The target is cyanovirin from Pseudomonadota.

Target sequence: MSRFIPAGSYQKTASHINSNLYGKARRRDQSWIASGFNISSLSGGLVNYDGALQSENDSLPVTGFIPNGSYQQTTENIAVALTAYCQKRDGSWQWASLDITSYKQGDGDIANIDGELKIQK

Starting nanobody, numbered sequentially along the chain: EVQVVESGGGLVQPGGSLRLSCAASGFSSDDGVVFMGWYRQAPGNQHERVAIIYVSGDTDYPDSVKGRFTISRDNAKNTGYLQMNSLKSEDTAVYYCAATLLVNIGKIYWGQGTQVTVSS

Here is the predicted structure of the unmutated complex.
Amino acid sequence: MSRFIPAGSYQKTASHINSNLYGKARRRDQSWIASGFNISSLSGGLVNYDGALQSENDSLPVTGFIPNGSYQQTTENIAVALTAYCQKRDGSWQWASLDITSYKQGDGDIANIDGELKIQK
Amino acid sequence: EVQVVESGGGLVQPGGSLRLSCAASGFSSDDGVVFMGWYRQAPGNQHERVAIIYVSGDTDYPDSVKGRFTISRDNAKNTGYLQMNSLKSEDTAVYYCAATLLVNIGKIYWGQGTQVTVSS
Repeated sequence: MSRFIPAGSYQKTASHINSNLYGKARRRDQSWIASGFNISSLSGGLVNYDGALQSENDSLPVTGFIPNGSYQQTTENIAVALTAYCQKRDGSWQWASLDITSYKQGDGDIANIDGELKIQK
Repeated sequence: EVQVVESGGGLVQPGGSLRLSCAASGFSSDDGVVFMGWYRQAPGNQHERVAIIYVSGDTDYPDSVKGRFTISRDNAKNTGYLQMNSLKSEDTAVYYCAATLLVNIGKIYWGQGTQVTVSS
């Protein structure tokens, strides 16, 4: 079950579908670096280990596309991207990215529109 | 202004190697490159994915280059690299770098392209 992959009509004409979480994670030396984690198959939460996001066990419910975890206390600018290789109308394929950080049930269908991922309401 | 610039293209014989570079600049220290990819297009052909690397270190390659091409990144320099080994004539194309930044992750920034020619 892909908890962090949104449903949508885009899935019919897309391949290599992934969700990734990104943010600026604090290191032990108090510096900040861009970090990320592929959450497509994540079943638990995330922790920040010296600026590197890692999986951890966490059974708390998730109501959106942002994983739970202590990383949230030391990570700024948290964002989730849905990415896929989307088929265009001319039959060619292109890489697409959609910000789903705030996406939730009822926001509309996620569709592949000529090689671009879009939310349609 | 955010810029993505490729370099390292050229003419090489079959079986040879090239290393492409992709440098991203023009963004504040609060931002960062979270995704880099290489794509190529030969005349008369569709745009083809070549290699993708995420800030996590995860990579993705199509079967046509797997085992021959290696993508890497230097996060401190906001620069990515494509090591191309065992080059074949069918690898001849314009190679484009693409990058996504932490701020505005729905936007993909493309470079101008660099020509790679594999010919005897």

All structures here are computed, and every statement about binding rests on a prediction of the interface, not on a measurement.

The first variant changes V to K at position 55, in the nanobody's CDR2, and the modelled interaction gets weaker. The valine rests against target residues Y22, A34 and S35, whereas the lysine variant cannot be placed reliably on the target. A long, charged side chain probably suits this uncharged patch poorly. The starting design remains the running best.

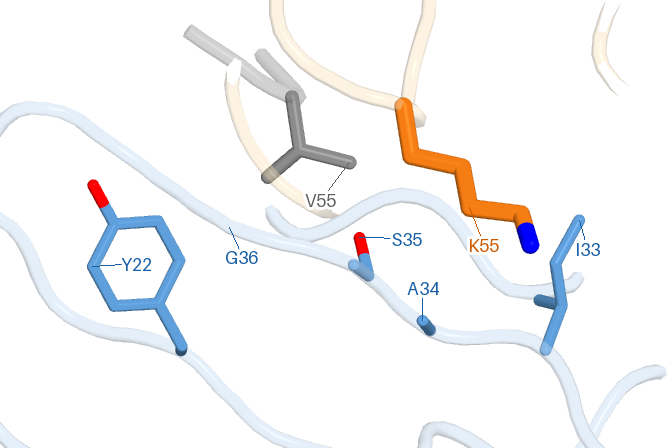
V to K at position 55, with the old side chain in gray, the new one in orange, and target residues Y22, A34 and S35 among those in blue. Each close-up shows one of several predicted models, with close polar atoms joined by dashes; the text goes by what most predictions agree on, which may be fewer bonds.

Changing G to A at position 32, in CDR1, makes the modelled interaction much stronger. Glycine only grazes target A34, and alanine adds an equally faint contact with target K24. Nearby, the backbone hydrogen bond to K24 passes from binder S29 to D30. These small differences hardly explain so large a gain, though alanine may steady the loop by restricting its backbone. This variant becomes the running best.

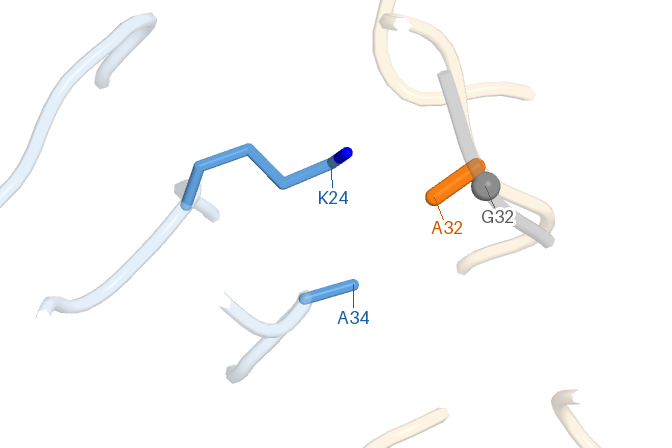
G to A at position 32, beside target K24 and A34.

With I to L at position 52, in CDR2, the modelled interaction is essentially unchanged. Both isomers lie against target W95, whose broad ring seems to accept either shape of hydrocarbon. The running best keeps isoleucine.

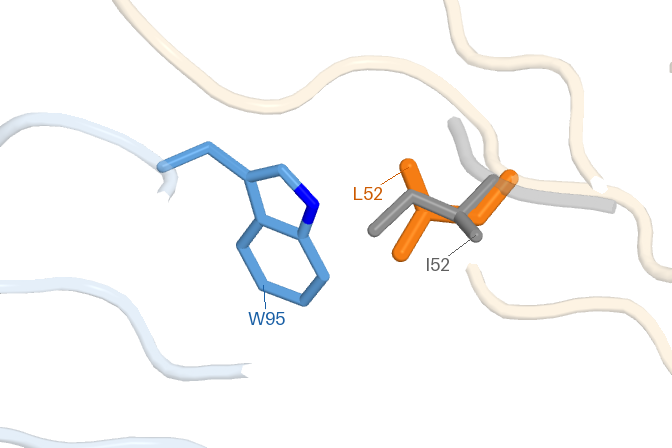
I to L at position 52, beside target W95.

The next variant combines F to V at position 35, in CDR1, with Y to Q at position 54, in CDR2, and outperforms the running best in silico. Previously, binder F35 lay against target W95, and binder Y54 against target N20. Both new residues engage target Y22 instead, valine by packing and glutamine through a hydrogen bond, while the binder's framework Y39 loses contact with target Y85. Tyrosine offers both a nonpolar ring and a polar hydroxyl, which may be why this pair suits it. Neither change can be credited alone, and both are carried forward.

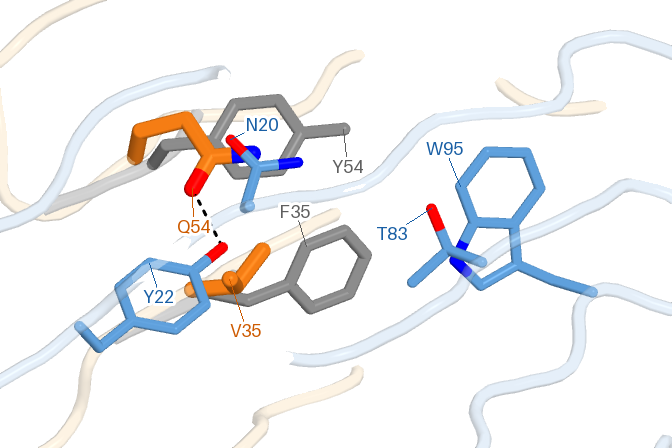
F to V at position 35 and Y to Q at position 54, with target N20, Y22 and W95.

Pairing Q to F at position 54 with V to F at position 55 makes the modelled interaction much weaker. The running best has a hydrogen bond to target Y22 at the first position and packing against Y22, A34 and S35 at the second, but this variant yields no dependable complex. Phenylalanine cannot supply that bond, and two adjacent rings may crowd the site. Neither change is kept.

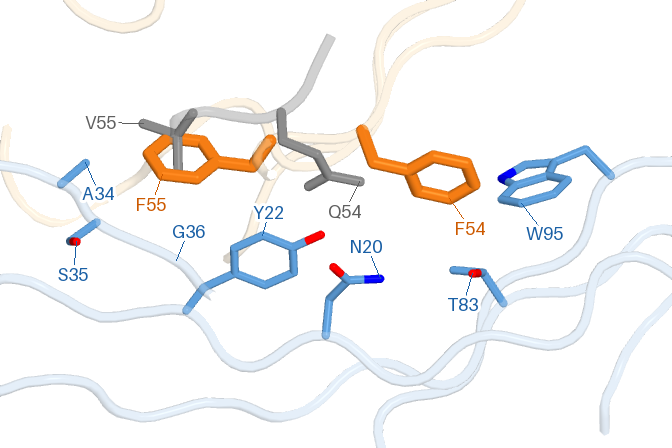
Q to F at position 54 and V to F at position 55, with target N20, Y22, A34 and S35.

A variant with A to F at position 32 underperforms in silico. Where alanine only brushes target K24 and A34, the ring presses against both and reaches G23. More contact is therefore no guarantee of a better design, and the loop may accommodate a methyl group more easily than a bulky ring. Alanine stays.

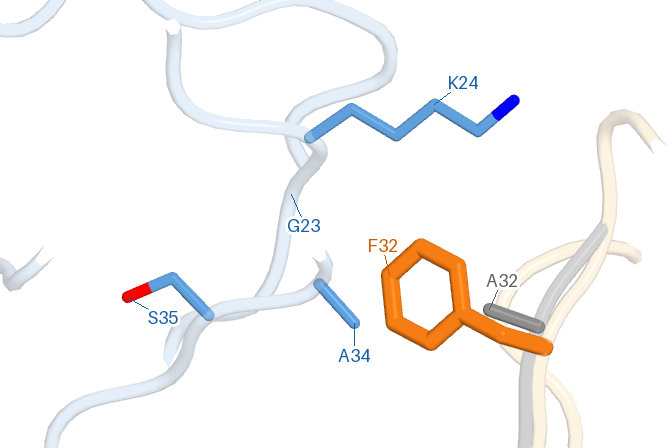
A to F at position 32, with target G23, K24 and A34.

In CDR3, G to F at position 106 weakens the modelled interaction. The ring turns glycine's faint contact with target S97, L98 and D99 into real packing, and binder S29 regains its backbone bond to target K24. However, binder Y39 leaves target W95, and binder Q46 loses its contacts with target G91 and S92. The added bulk seems to gain local contact at the framework's expense, and glycine is retained.

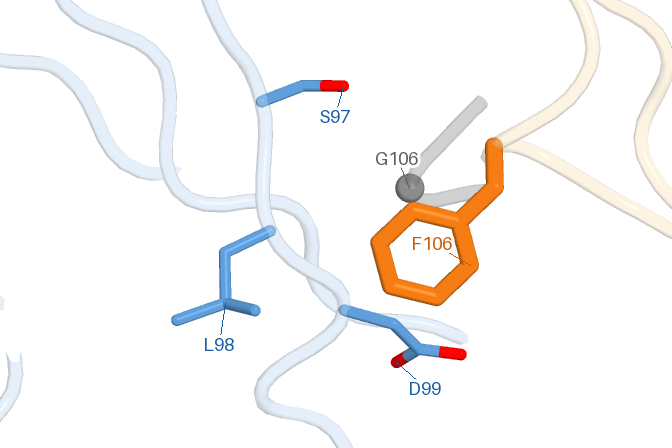
G to F at position 106, with target S97, L98 and D99.

Two CDR3 changes together, L to Q at position 102 and I to F at position 108, underperform by a wide margin in silico. Leucine spans target Y22, G23, K24 and N77, while glutamine packs against G23 alone and hydrogen bonds to the backbone of N77. At position 108, both side chains meet target W95, A96 and S97. Lost nonpolar packing at 102 is a plausible cause, although the larger residue at 108 may contribute. Both changes are dropped.

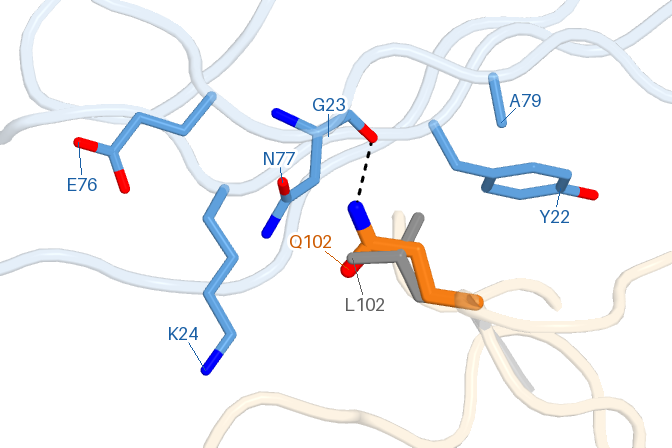
L to Q at position 102, with target Y22, G23, K24 and N77.

When V to L at position 55 accompanies L to F at position 102, the modelled interaction gets far weaker. Each larger residue keeps its predecessor's target partners. Elsewhere, binder V35 loses target Y22, and the framework gains packing against target Y85 and H16. The contacts do not readily account for the size of the drop, though crowding around Y22 is possible. The running best stands.

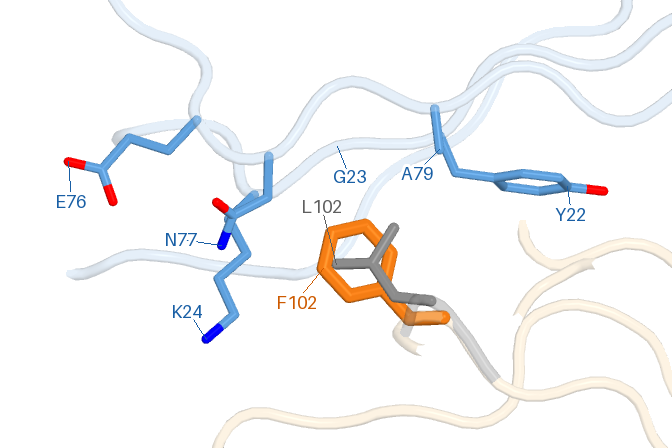
L to F at position 102, with target Y22, G23, K24 and N77.

The variant carrying I to M at position 52 and V to N at position 55 underperforms heavily in silico. Methionine preserves the contact with target W95. Asparagine stays against target A34 and S35 and hydrogen bonds to the backbone of S35 and G36, but gives up Y22. Binder Q54 also gains a bond to target N20. Polar groups must shed water to form such bonds, so these may not repay the lost packing. The pair is set aside.

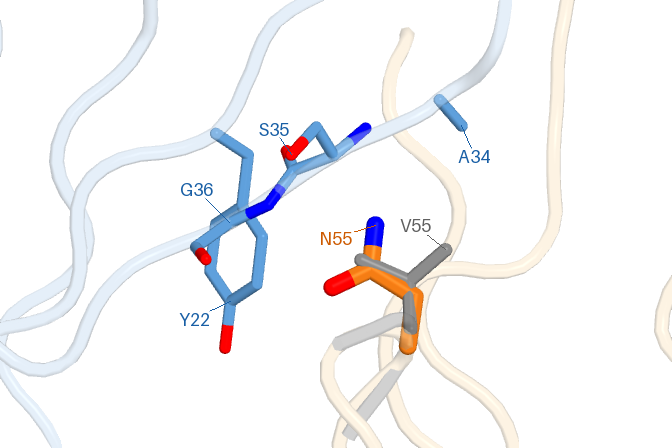
V to N at position 55, with target Y22, A34, S35 and G36.

After I to N at position 105, in CDR3, the modelled interaction is weaker. Isoleucine sits among target Y22, A79, A81 and D99 and makes a backbone hydrogen bond to S97. With asparagine the nanobody shifts, leaving this residue skimming target L98, L117 and K118, and binder V34 and V35 both leave target Y22. This suggests that isoleucine is a hydrophobic anchor that helps position the binder. It is retained.

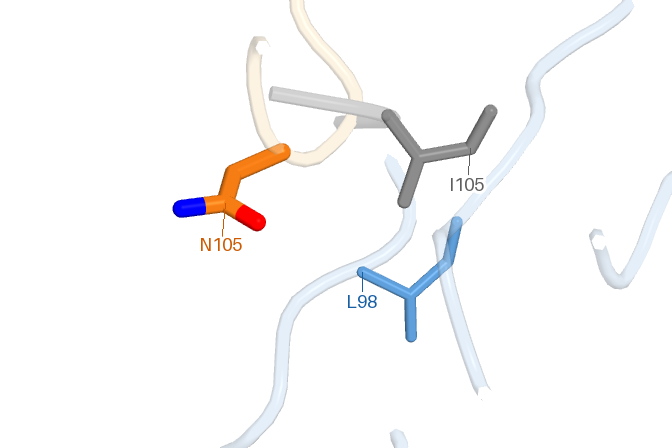
I to N at position 105, with the old binder superimposed on the new pose and target L98 drawn.

Combining I to F at position 105 with G to L at position 106 greatly weakens the modelled interaction. Phenylalanine keeps isoleucine's packing partners, and leucine settles against target S97 and L98, which glycine hardly reached. Yet the backbone bond from position 105 to target S97 disappears, as do the contacts of binder V35 with target Y22 and binder Y39 with target W95. The extra volume probably disturbs how the loop sits. Neither change is adopted.

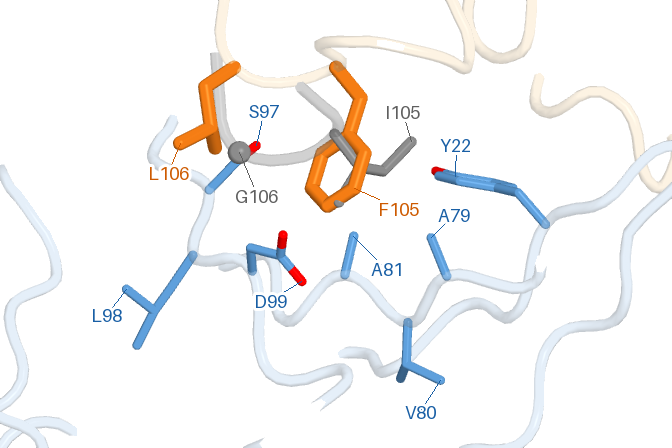
I to F at position 105 and G to L at position 106, with target Y22, A79, A81, S97, L98 and D99.

With L to D at position 102 and G to M at position 106, the design underperforms severely in silico. Its placement is too uncertain for new contacts to be read. Aspartate puts a charge where leucine lay against target Y22, G23, K24 and N77, and methionine adds bulk near target S97 to D99. Either could be responsible, and both are discarded.

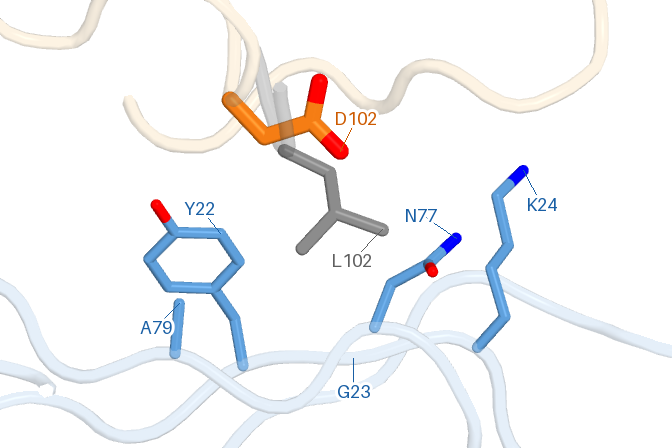
L to D at position 102, with target Y22, G23, K24 and N77.

Changing D to W at position 30, in CDR1, leaves the modelled interaction about the same. The backbone bond to target K24 survives, and tryptophan adds packing against target K24, W32, E76 and N77, plus a hydrogen bond to N77. Losses elsewhere may offset this: binder Q46 and R49 lose their bonds to target G91 and H16, respectively, and binder I108 leaves target W95. The running best keeps aspartate.

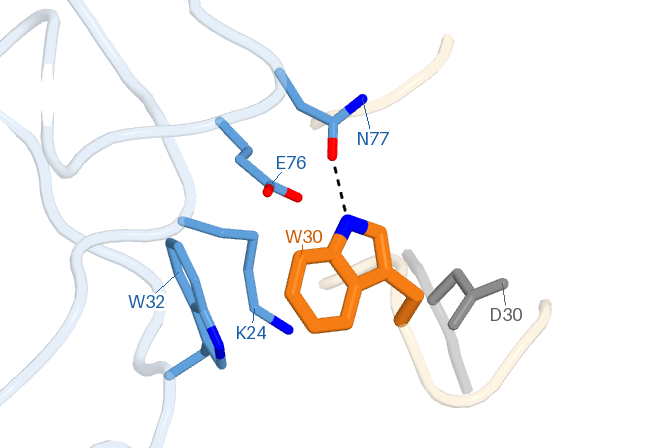
D to W at position 30, with target K24, W32, E76 and N77.

Together, Q to L at position 54 and V to T at position 55 make the modelled interaction much weaker. Leucine cannot form glutamine's hydrogen bond and only brushes target N20 and Y22. Threonine, though shaped like valine, trades firm packing for faint contact with target S35 and G36, and binder I52 loses target W95. CDR2 appears to fit better with a hydrogen-bonding side chain at 54 and a nonpolar one at 55, so that arrangement stays.

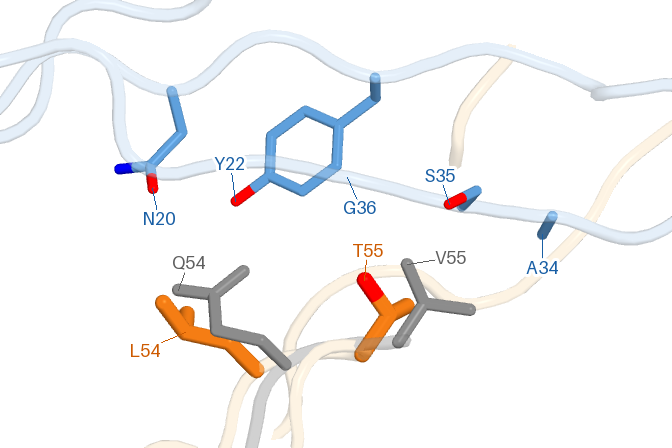
Q to L at position 54 and V to T at position 55, with target N20, Y22, S35 and G36.

A variant with V to L at position 55 and V to L at position 103 underperforms in silico. Position 55 keeps its target partners, and position 103 in CDR3, previously without a consistent contact, reaches target N77. Binder V35 loses target Y22, as in the other variant containing L55, hinting that the longer side chain disturbs the packing around that ring. Both valines are kept.

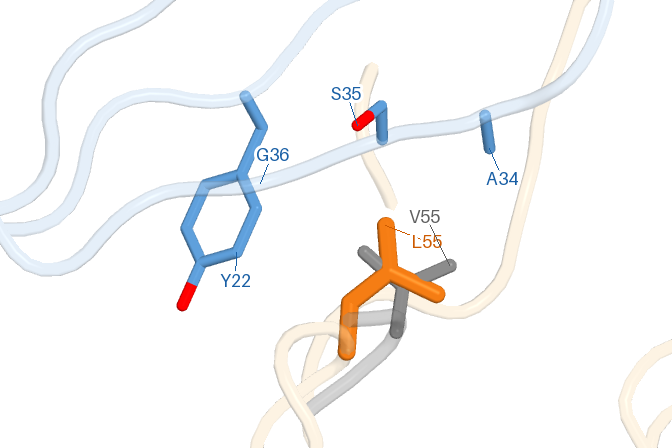
V to L at position 55, with target Y22, A34 and S35.

When A to L at position 32 is joined by V to L at position 35, the modelled interaction gets far weaker. Binder L32 presses on target K24 and A34, which alanine only grazed, while binder L35 retains little of valine's contact with target Y22. The larger side chains may keep CDR1 from settling, though their effects cannot be separated. Neither is carried forward.

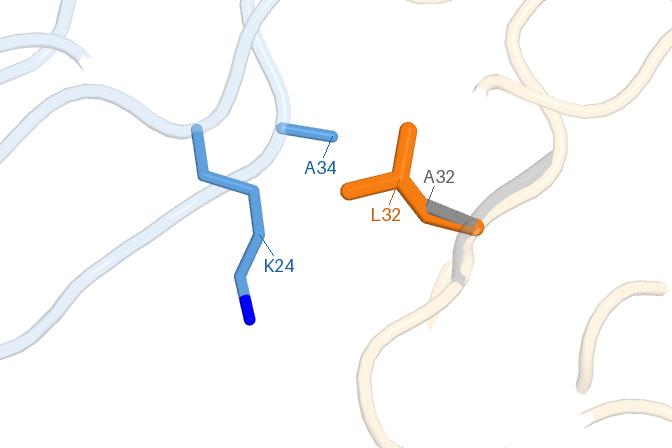
A to L at position 32, beside target K24 and A34.

The best design overall is the fourth variant, which carries G to A at position 32, F to V at position 35 and Y to Q at position 54. It far outperforms the starting nanobody in silico, and its interface is predicted with confidence.

Final sequence: EVQVVESGGGLVQPGGSLRLSCAASGFSSDDAVVVMGWYRQAPGNQHERVAIIQVSGDTDYPDSVKGRFTISRDNAKNTGYLQMNSLKSEDTAVYYCAATLLVNIGKIYWGQGTQVTVSS

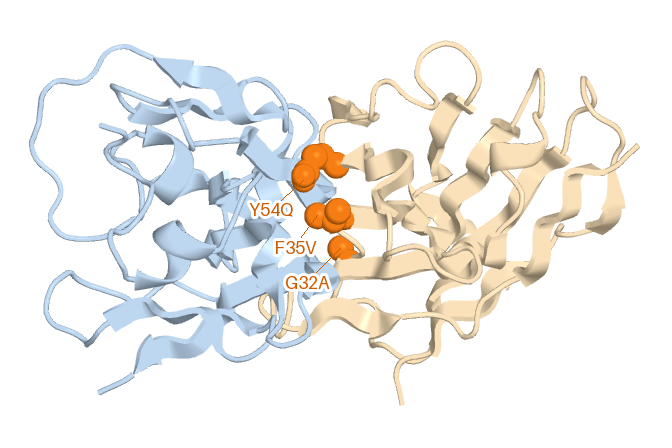
The whole final complex, with the target in pale blue, the binder in pale orange and the side chains that differ from the start as orange spheres.

The predictions favor a binder that surrounds target Y22 with aliphatic side chains of modest size, namely V34, V35, V55, L102 and I105, and offers it a hydrogen bond from Q54. A second nonpolar group, binder Y39, I52 and I108, covers target W95, with leucine serving about equally well at 52. Backbone hydrogen bonds tie binder positions 30, 47 and 105 to target K24, Y85 and S97, respectively, and the framework's Q46 and R49 bond to target G91 and H16. Within the binder's loops, alanine is preferred at 32 and glycine at 106.

The predictions disfavor lysine at binder position 55, asparagine at 105, and phenylalanine at 32 or 106. Paired changes also suggest, less directly, avoiding larger or more polar residues at 55 and 102. In these models, preserving the close fit around target Y22 and W95 serves a binder better than adding contacts with bigger side chains.